Side-chain changes in a nanobody designed against an acetolactate synthase small subunit

The site on this target, the acetolactate synthase small subunit from Chloroflexota, mixes acidic and nonpolar side chains across strands and loops. A binder must cover the nonpolar groups without leaving carboxylates short of hydrogen-bond partners. All structures and binding changes reported here were computed, not measured.

Target: MVGMLVENYPGVLSQVIRLFSRKGYNIQSVAVDTTDNPDITRITIITYGDEMAAQFILRQLHKQVAVIAAKLLDRSSCVQRGLVMVKLASDTKEKRDEIIQVVNIFRGQIVDINQECLTVSITGDLEKIEAFIKLAEHFGILEIVQSGIVALDRGKTTIFDNN

Starting nanobody: QVQLQESGGGLVQAGGSLRLSCAVSGIILSKYFHYWYRQAPGKQRELVAIITPSGSPLYADSAKGRFTISRDNTKNTVYLQMDNLKPEDTAVYYCNARRYGTQYWGQGTQVTVSS

Predicted starting complex, target first:
Amino acid sequence: MVGMLVENYPGVLSQVIRLFSRKGYNIQSVAVDTTDNPDITRITIITYGDEMAAQFILRQLHKQVAVIAAKLLDRSSCVQRGLVMVKLASDTKEKRDEIIQVVNIFRGQIVDINQECLTVSITGDLEKIEAFIKLAEHFGILEIVQSGIVALDRGKTTIFDNN
Amino acid sequence: QVQLQESGGGLVQAGGSLRLSCAVSGIILSKYFHYWYRQAPGKQRELVAIITPSGSPLYADSAKGRFTISRDNTKNTVYLQMDNLKPEDTAVYYCNARRYGTQYWGQGTQVTVSS
């Protein structure tokens, strides 16, 4: 998982993403938005590569003109969150009740309901989201959308700070 | 033609202060990100401070609480005020201006901090 700050100007996201494409790394997740400073964008990228690939990408990011800061975000030292919404087929009362019970166990929310389907929302770390999606496959996923993963180092440490 | 020229470097005793200036021509200061970097002999260039187009400053850990970046749009000049200087601050200091993937560098100014 790679976190970075970049200058916020037209085309900057494309420049960053091209680095991953040019190196043949497939991106699992991208989350992008401005920071509290509208001139600066925070990007969080999860790629399928191993640790050595991530280190190489990090070095390449530091060479990019638009990149202000970049680091590997360690799962043990970060908080991470994403949102998933899943539209599930629910054609029986028994299936609907089972879905509701699973959503409650995951501390999720039902955000839309009718006689034929349920739309559920789950917020959590990558593992929680992946676990829910795997269970949801059992019920029949009609449609799925995810926000991507955002992450911050725990404590007072920032993307500029290694203390 | 864009030109960046640093000045205000020199020799100073530990605990002293220096103010670096980056005189800029050929661009509108407030449309660019402005960076200060430094490079000690045998070391990689490292970020010191940034001032964004909106005028917000950002600092590397080594500079927080001791250095202040600022700009004067009427004089087309970016400043780095360096207080409580330490021998480890000894380096060539460079200013840099960036916009839309284009960047410009100054030639650098030497800062030497003696004990």
């Amino acid at each position: 998982m790679v976190g970075m700050l970049v200058e916020n100007y037209p085309g900057v996201l494309s420049q960053v993403i091209r680095l991953f494409s040019r190196k043949g790394y497939n991106i699992q997740s991208v989350a992008v938005d401005t920071t509290d400073n509208p001139d600066i964008t925070r990007i969080t990228i999860i790629t399928y590569g191993d640790e050595m690939a991530a280190q190489f990408i990090l070095r390449q990011l530091h060479k990019q003109v638009a990149v202000i800061a970049a680091k590997l975000l360690d799962r043990s030292s970060c908080v991470q969150r994403g949102l998933v919404m899943v539209k599930l087929a629910s054609d029986t009362k028994e299936k609907r009740d089972e879905i509701i019970q699973v959503v409650n166990i995951f501390r999720g929310q039902i955000v839309d309901i009718n006689q034929e389907c349920l739309t559920v929302s789950i917020t959590g770390d990558l593992e929680k989201i992946e676990a829910f999606i795997k269970l949801a496959e059992h019920f029949g996923i009609l449609e799925i959308v995810q926000s991507g993963i955002v992450a911050l180092d725990r404590g007072k440490t920032t993307i500029f700070d290694n203390n | 033609q864009v030109q960046l020229q640093e000045s205000g470097g020199g020799l100073v005793q530990a605990g002293g202060s220096l103010r670096l200036s980056c005189a800029v021509s050929g661009i509108i200061l407030s449309k660019y990100f402005h960076y200060w970097y430094r490079q000690a002999p045998g070391k990689q260039r490292e970020l010191v401070a940034i001032i964004t187009p909106s005028g917000s400053p950002l600092y590397a850990d080594s500079a927080k609480g001791r250095f202040t970046i600022s700009r004067d749009n009427t004089k087309n000049t970016v400043y780095l005020q360096m207080d409580n200087l330490k021998p480890e601050d000894t380096a060539v200091y460079y200013c840099n201006a960036r916009r839309y993937g284009t960047q410009y560098w100054g030639q650098g100014t030497q800062v030497t901090v003696s004990s």

Numbering is sequential along each chain, not an antibody scheme. Every change was in the nanobody and was made on the running best, initially the starting design.

Mutant 1. Thr52His + Ser56Thr + Leu58Glu altered CDR2. Thr52 had hydrogen-bonded to target Asp39 and packed against it and Ile40, Ser56 had grazed Asn37, and Leu58 had rested on Ile40 and Phe160. The predicted binding verdict was strongly unfavorable. No reliable pose emerged. A carboxylate beside nonpolar residues may have been costly, but no change could be singled out.

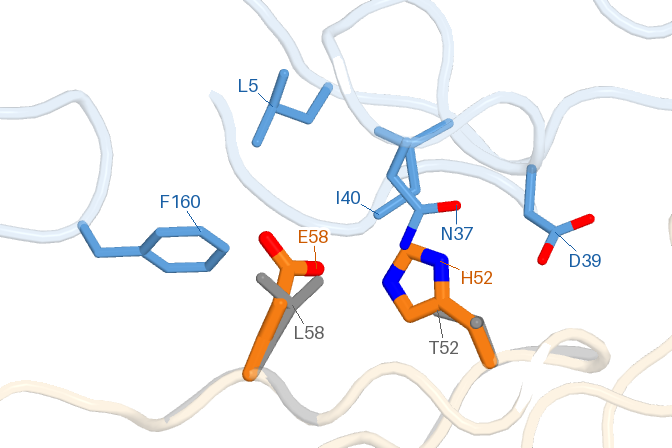
Thr52His and Leu58Glu, overlaid on the earlier pose near target Asp39, Ile40 and Phe160, with old side chains gray, new ones orange and target residues blue. Dashes in these pictures mark polar contacts in a single prediction; the description keeps to bonds found in a majority of the models.

Mutant 2. Phe33Tyr + Tyr35His + Arg98Ser replaced three neighbors of target Glu7. In CDR1, Phe33 had also packed on Asp39, while Tyr35 had hydrogen-bonded to Glu7 and touched Ile68. In CDR3, Arg98 had lain against Val65 and hydrogen-bonded to its backbone. The set greatly weakened predicted binding. The complex could not be modelled with confidence, perhaps because Glu7 lost too much support.

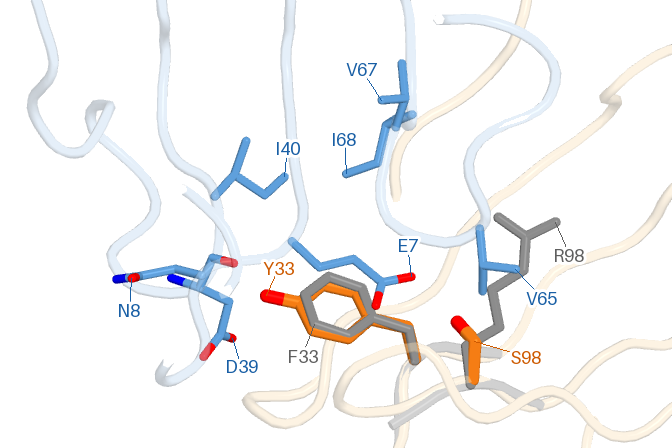
Phe33Tyr and Arg98Ser, overlaid on the earlier pose near target Glu7, Asp39 and Val65.

Mutant 3. Arg98Lys alone replaced the arginine lying against target Glu7 and Val65. The computed outcome for target engagement was an improvement, and this became the running best. Lysine kept the packing and the hydrogen bond to the Val65 backbone. Both residues are long and cationic, and the contacts did not explain the gain.

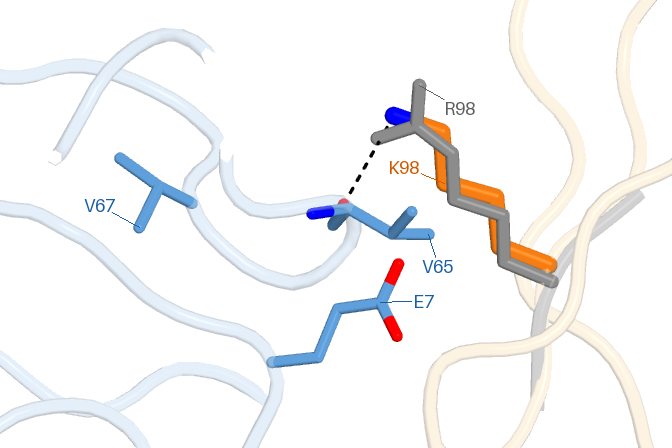
Arg98Lys beside target Glu7, Val65 and Val67.

Mutant 4. Ser56Gly removed a CDR2 side chain that had only brushed target Asn37. It was expected to improve binding and was carried forward. Gly56 remained a marginal contact, but nanobody Thr52 gained a hydrogen bond to Asn37. Glycine's small size and flexibility may have let the loop settle closer.

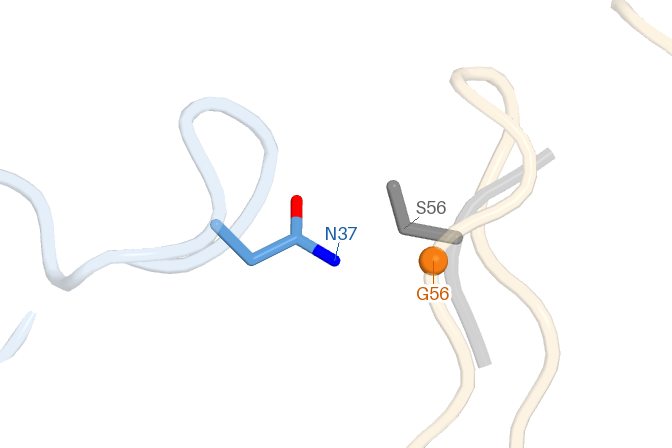
Ser56Gly beside target Asn37.

Mutant 5. Tyr35His + Pro53Ala + Leu58Phe changed residues that had, respectively, hydrogen-bonded to target Glu7, packed on Asp39 and touched Phe160. For this combination, the modelled verdict was strongly unfavorable. No dependable pose was obtained. Histidine may have been too short to reach Glu7, although the three effects were not separated.

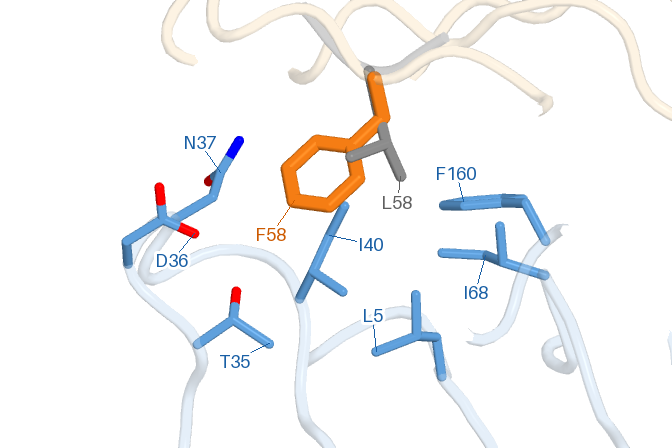
Leu58Phe near target Ile40, Ile68 and Phe160.

Mutant 6. Gly56Phe placed a large ring where glycine had skimmed target Asn37. It weakened predicted binding. Phe56 packed on Asn37, but nanobody Leu58 lost contact with Phe160. The bulk probably shifted CDR2, trading a nonpolar contact for a less suitable one against an amide.

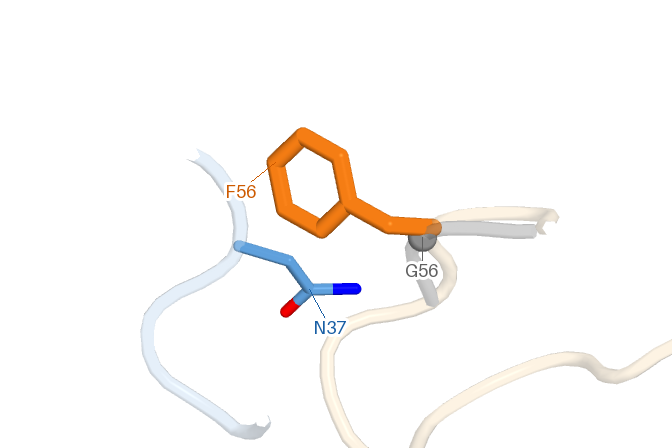
Gly56Phe beside target Asn37.

Mutant 7. Lys98Ile replaced the lysine that had packed on target Val65 and hydrogen-bonded to its backbone. The predicted outcome for engagement was a large loss. The binding mode became uncertain. Unlike lysine and arginine, isoleucine has neither a side-chain hydrogen-bond donor nor a positive charge to offer near Glu7, which likely mattered.

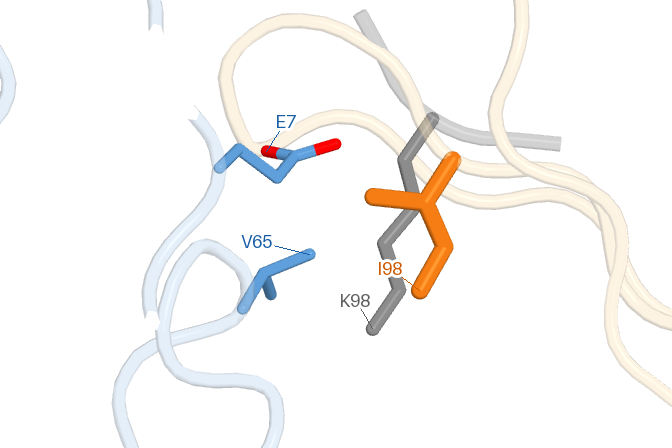
Lys98Ile near target Glu7 and Val65.

Mutant 8. Phe33Gln exchanged the CDR1 ring lying against target Glu7 and Asp39 for an amide. It was expected to weaken binding severely. No credible pose was found. Although glutamine can hydrogen-bond to acids, the position apparently depended more on the ring's broad packing surface.

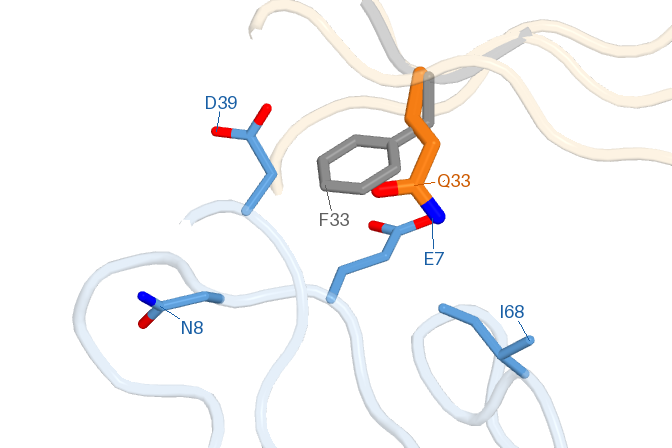
Phe33Gln, overlaid on the earlier pose near target Glu7 and Asp39.

Mutant 9. Thr52Arg replaced a threonine that had hydrogen-bonded to target Asn37 and Asp39 and packed on Asp39 and Ile40. Here the computed verdict was strongly unfavorable. The nanobody could not be placed reliably. Despite its complementary charge, arginine was probably too long for a space suited to a compact hydroxyl-bearing residue.

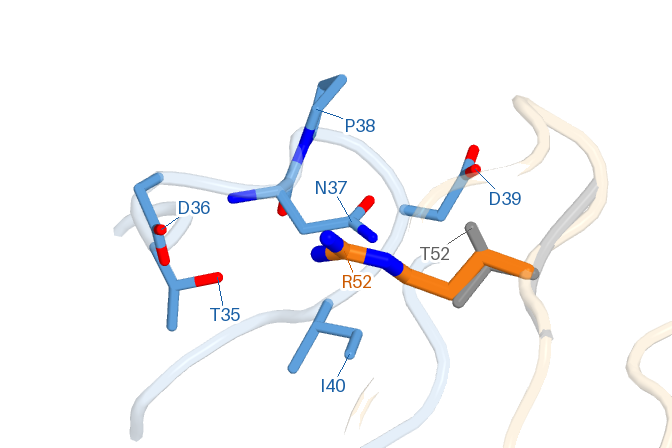
Thr52Arg, overlaid on the earlier pose near target Asn37, Asp39 and Ile40.

Mutant 10. Phe33Asn + Gly56Val + Gly101Trp touched all three CDRs. Phe33 had packed on target Glu7 and Asp39, Gly56 had grazed Asn37, and the Gly101 backbone had hydrogen-bonded to Tyr9. Together they sharply weakened predicted binding. No trustworthy pose resulted. Losing the ring might have sufficed, as in mutant 8, but crowding at either glycine could have contributed.

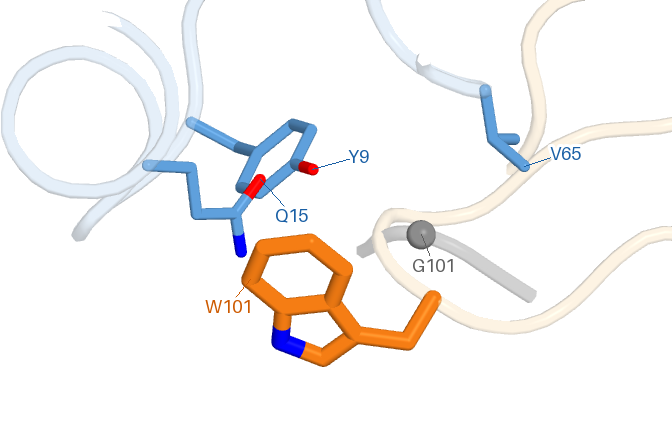
Gly101Trp, overlaid on the earlier pose near target Tyr9, Gln15 and Val65.

Mutant 11. Ile50Pro + Leu58Val + Tyr100Glu changed CDR2 residues that had packed on target Ile68 and Phe160, respectively, and a CDR3 residue that had packed on Tyr9. The modelled outcome was improved engagement, and all three changes entered the running best. Pro50 made no persistent target contact, Val58 packed on Ile40, and Glu100 still lay against Tyr9. The backbones of nanobody Gly56 and Pro57 gained hydrogen bonds to Asn37, and Pro57 packed on Asp36. Nanobody Asp61 also no longer sat near the like-charged target Asp161. CDR2 appeared to have reseated against the target loop, but no single change could be credited.

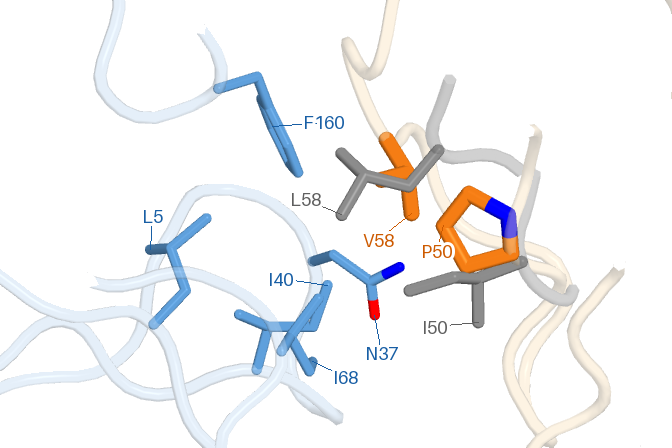
Leu58Val and Ile50Pro near target Ile40, Ile68 and Phe160.

Mutant 12. Phe33Val put a small, branched side chain in place of the ring against target Glu7 and Asp39. It was expected to weaken binding greatly. No convincing pose remained. Hydrophobicity alone seemed insufficient, presumably because valine could not span the two residues.

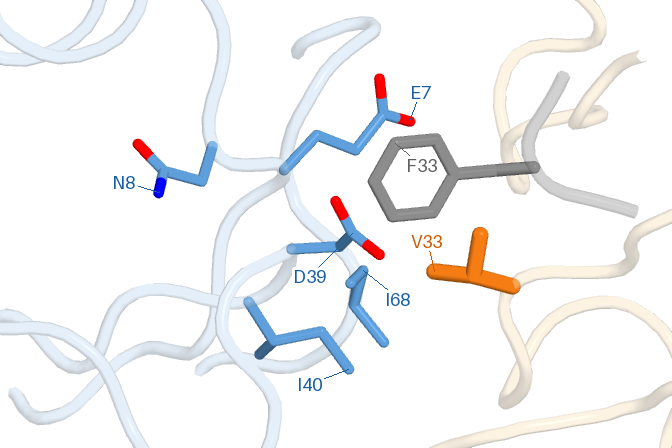
Phe33Val near target Glu7 and Asp39.

Mutant 13. Pro53Ala, now on its own, removed the CDR2 proline packed on target Asp39. The predicted verdict was strongly unfavorable. Ala53 scarcely reached Asp39, nanobody Ser54 lost its hydrogen bond to Asn37, and Pro57 lost contact with Asp36. These wider losses suggested that proline had held the loop in shape.

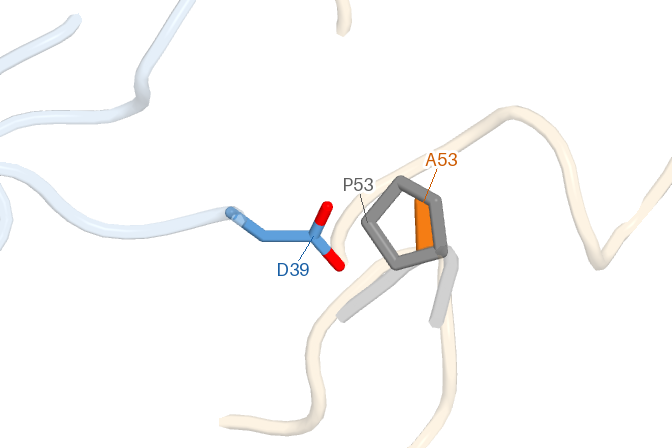
Pro53Ala beside target Asp39.

Mutant 14. Phe33Met substituted a flexible nonpolar chain for the ring spanning target Glu7 and Asp39. It weakened predicted binding. Met33 kept only the Glu7 contact. Nanobody Ser54 gained packing on Pro38 and the Glu100 backbone a hydrogen bond to Glu7. However, the hydrogen bonds from Tyr35 to Glu7 and from Gly101 to Tyr9 disappeared, as did Lys98 packing on Glu7. Methionine apparently filled the space better than valine or glutamine, but could not keep its neighbors aligned.

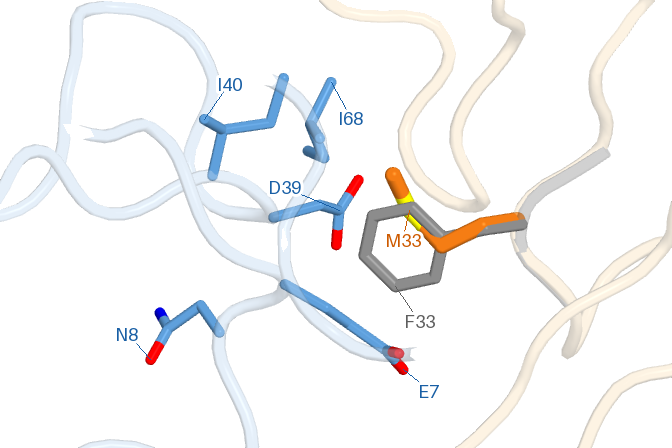
Phe33Met near target Glu7 and Asp39.

Mutant 15. Pro53Asn introduced an amide where proline had rested on target Asp39. The computed outcome for engagement was a large loss. The pose could not be established. As with alanine, loss of proline's backbone constraint was a plausible cause.

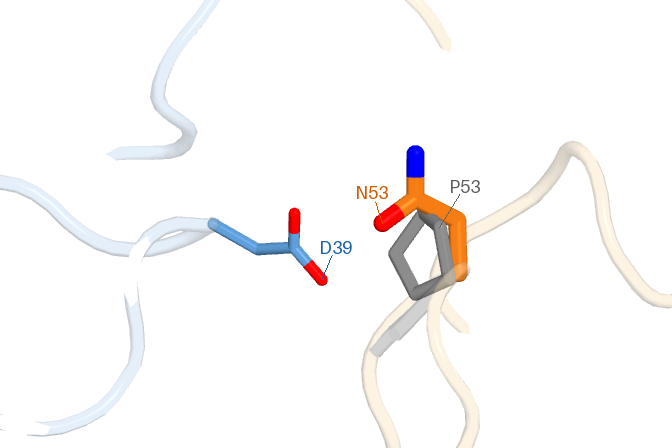
Pro53Asn beside target Asp39.

Mutant 16. Gly101Gln added a side chain to the CDR3 residue whose backbone had hydrogen-bonded to target Tyr9. It was expected to weaken binding. Gln101 packed on target Gln15, but the bond to Tyr9 was gone. The side chain probably displaced the backbone.

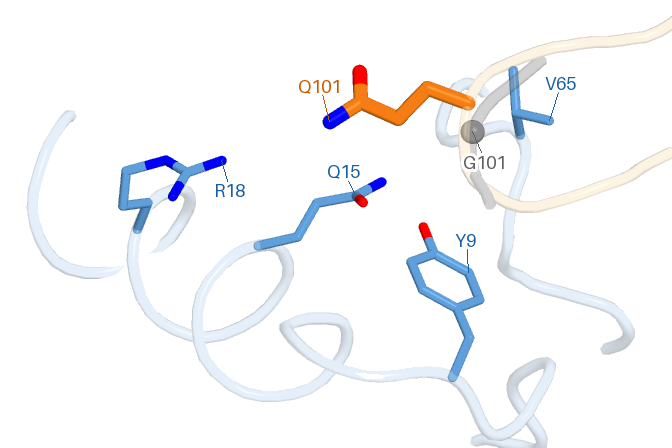
Gly101Gln near target Tyr9, Gln15 and Arg18.

Mutant 11 was the best design overall, carrying Ile50Pro + Ser56Gly + Leu58Val + Arg98Lys + Tyr100Glu. Its interface was modelled with confidence, and its predicted binding was far better than that of the starting design.

Final nanobody: QVQLQESGGGLVQAGGSLRLSCAVSGIILSKYFHYWYRQAPGKQRELVAPITPSGGPVYADSAKGRFTISRDNTKNTVYLQMDNLKPEDTAVYYCNAKREGTQYWGQGTQVTVSS

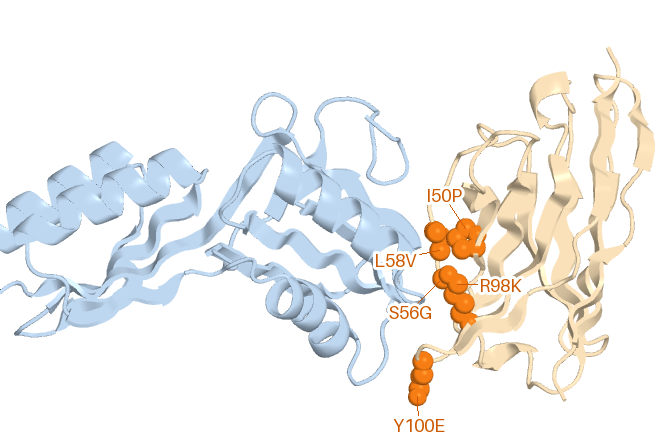
The final complex, with the target pale blue, the nanobody pale orange and side chains differing from the start shown as orange spheres.

For this target, the predictions favored a close fit around Glu7 and the loop from Asp36 to Asp39. In CDR1, they favored a phenylalanine ring at position 33 across Glu7 and Asp39. The neighboring Tyr35 hydrogen-bonded to Glu7, though it was never changed alone. In CDR2, they favored compact Thr52, rigid Pro53 and minimal Gly56, which with Ser54 and Pro57 placed hydroxyl and backbone groups against target Asn37 and Asp39. Pro50, Val58 and Glu100 were supported only as a set. In CDR3, they favored a long cationic donor at position 98, preferably lysine, for the target's Val65 backbone, and glycine at 101 for the backbone bond to Tyr9.

The predictions argued against smaller or more flexible residues at 33, loss of the proline at 53, a nonpolar residue at 98, and added bulk at 52, 56 or 101. Neither a complementary charge nor an extra packing contact appeared to compensate for disturbing the existing fit.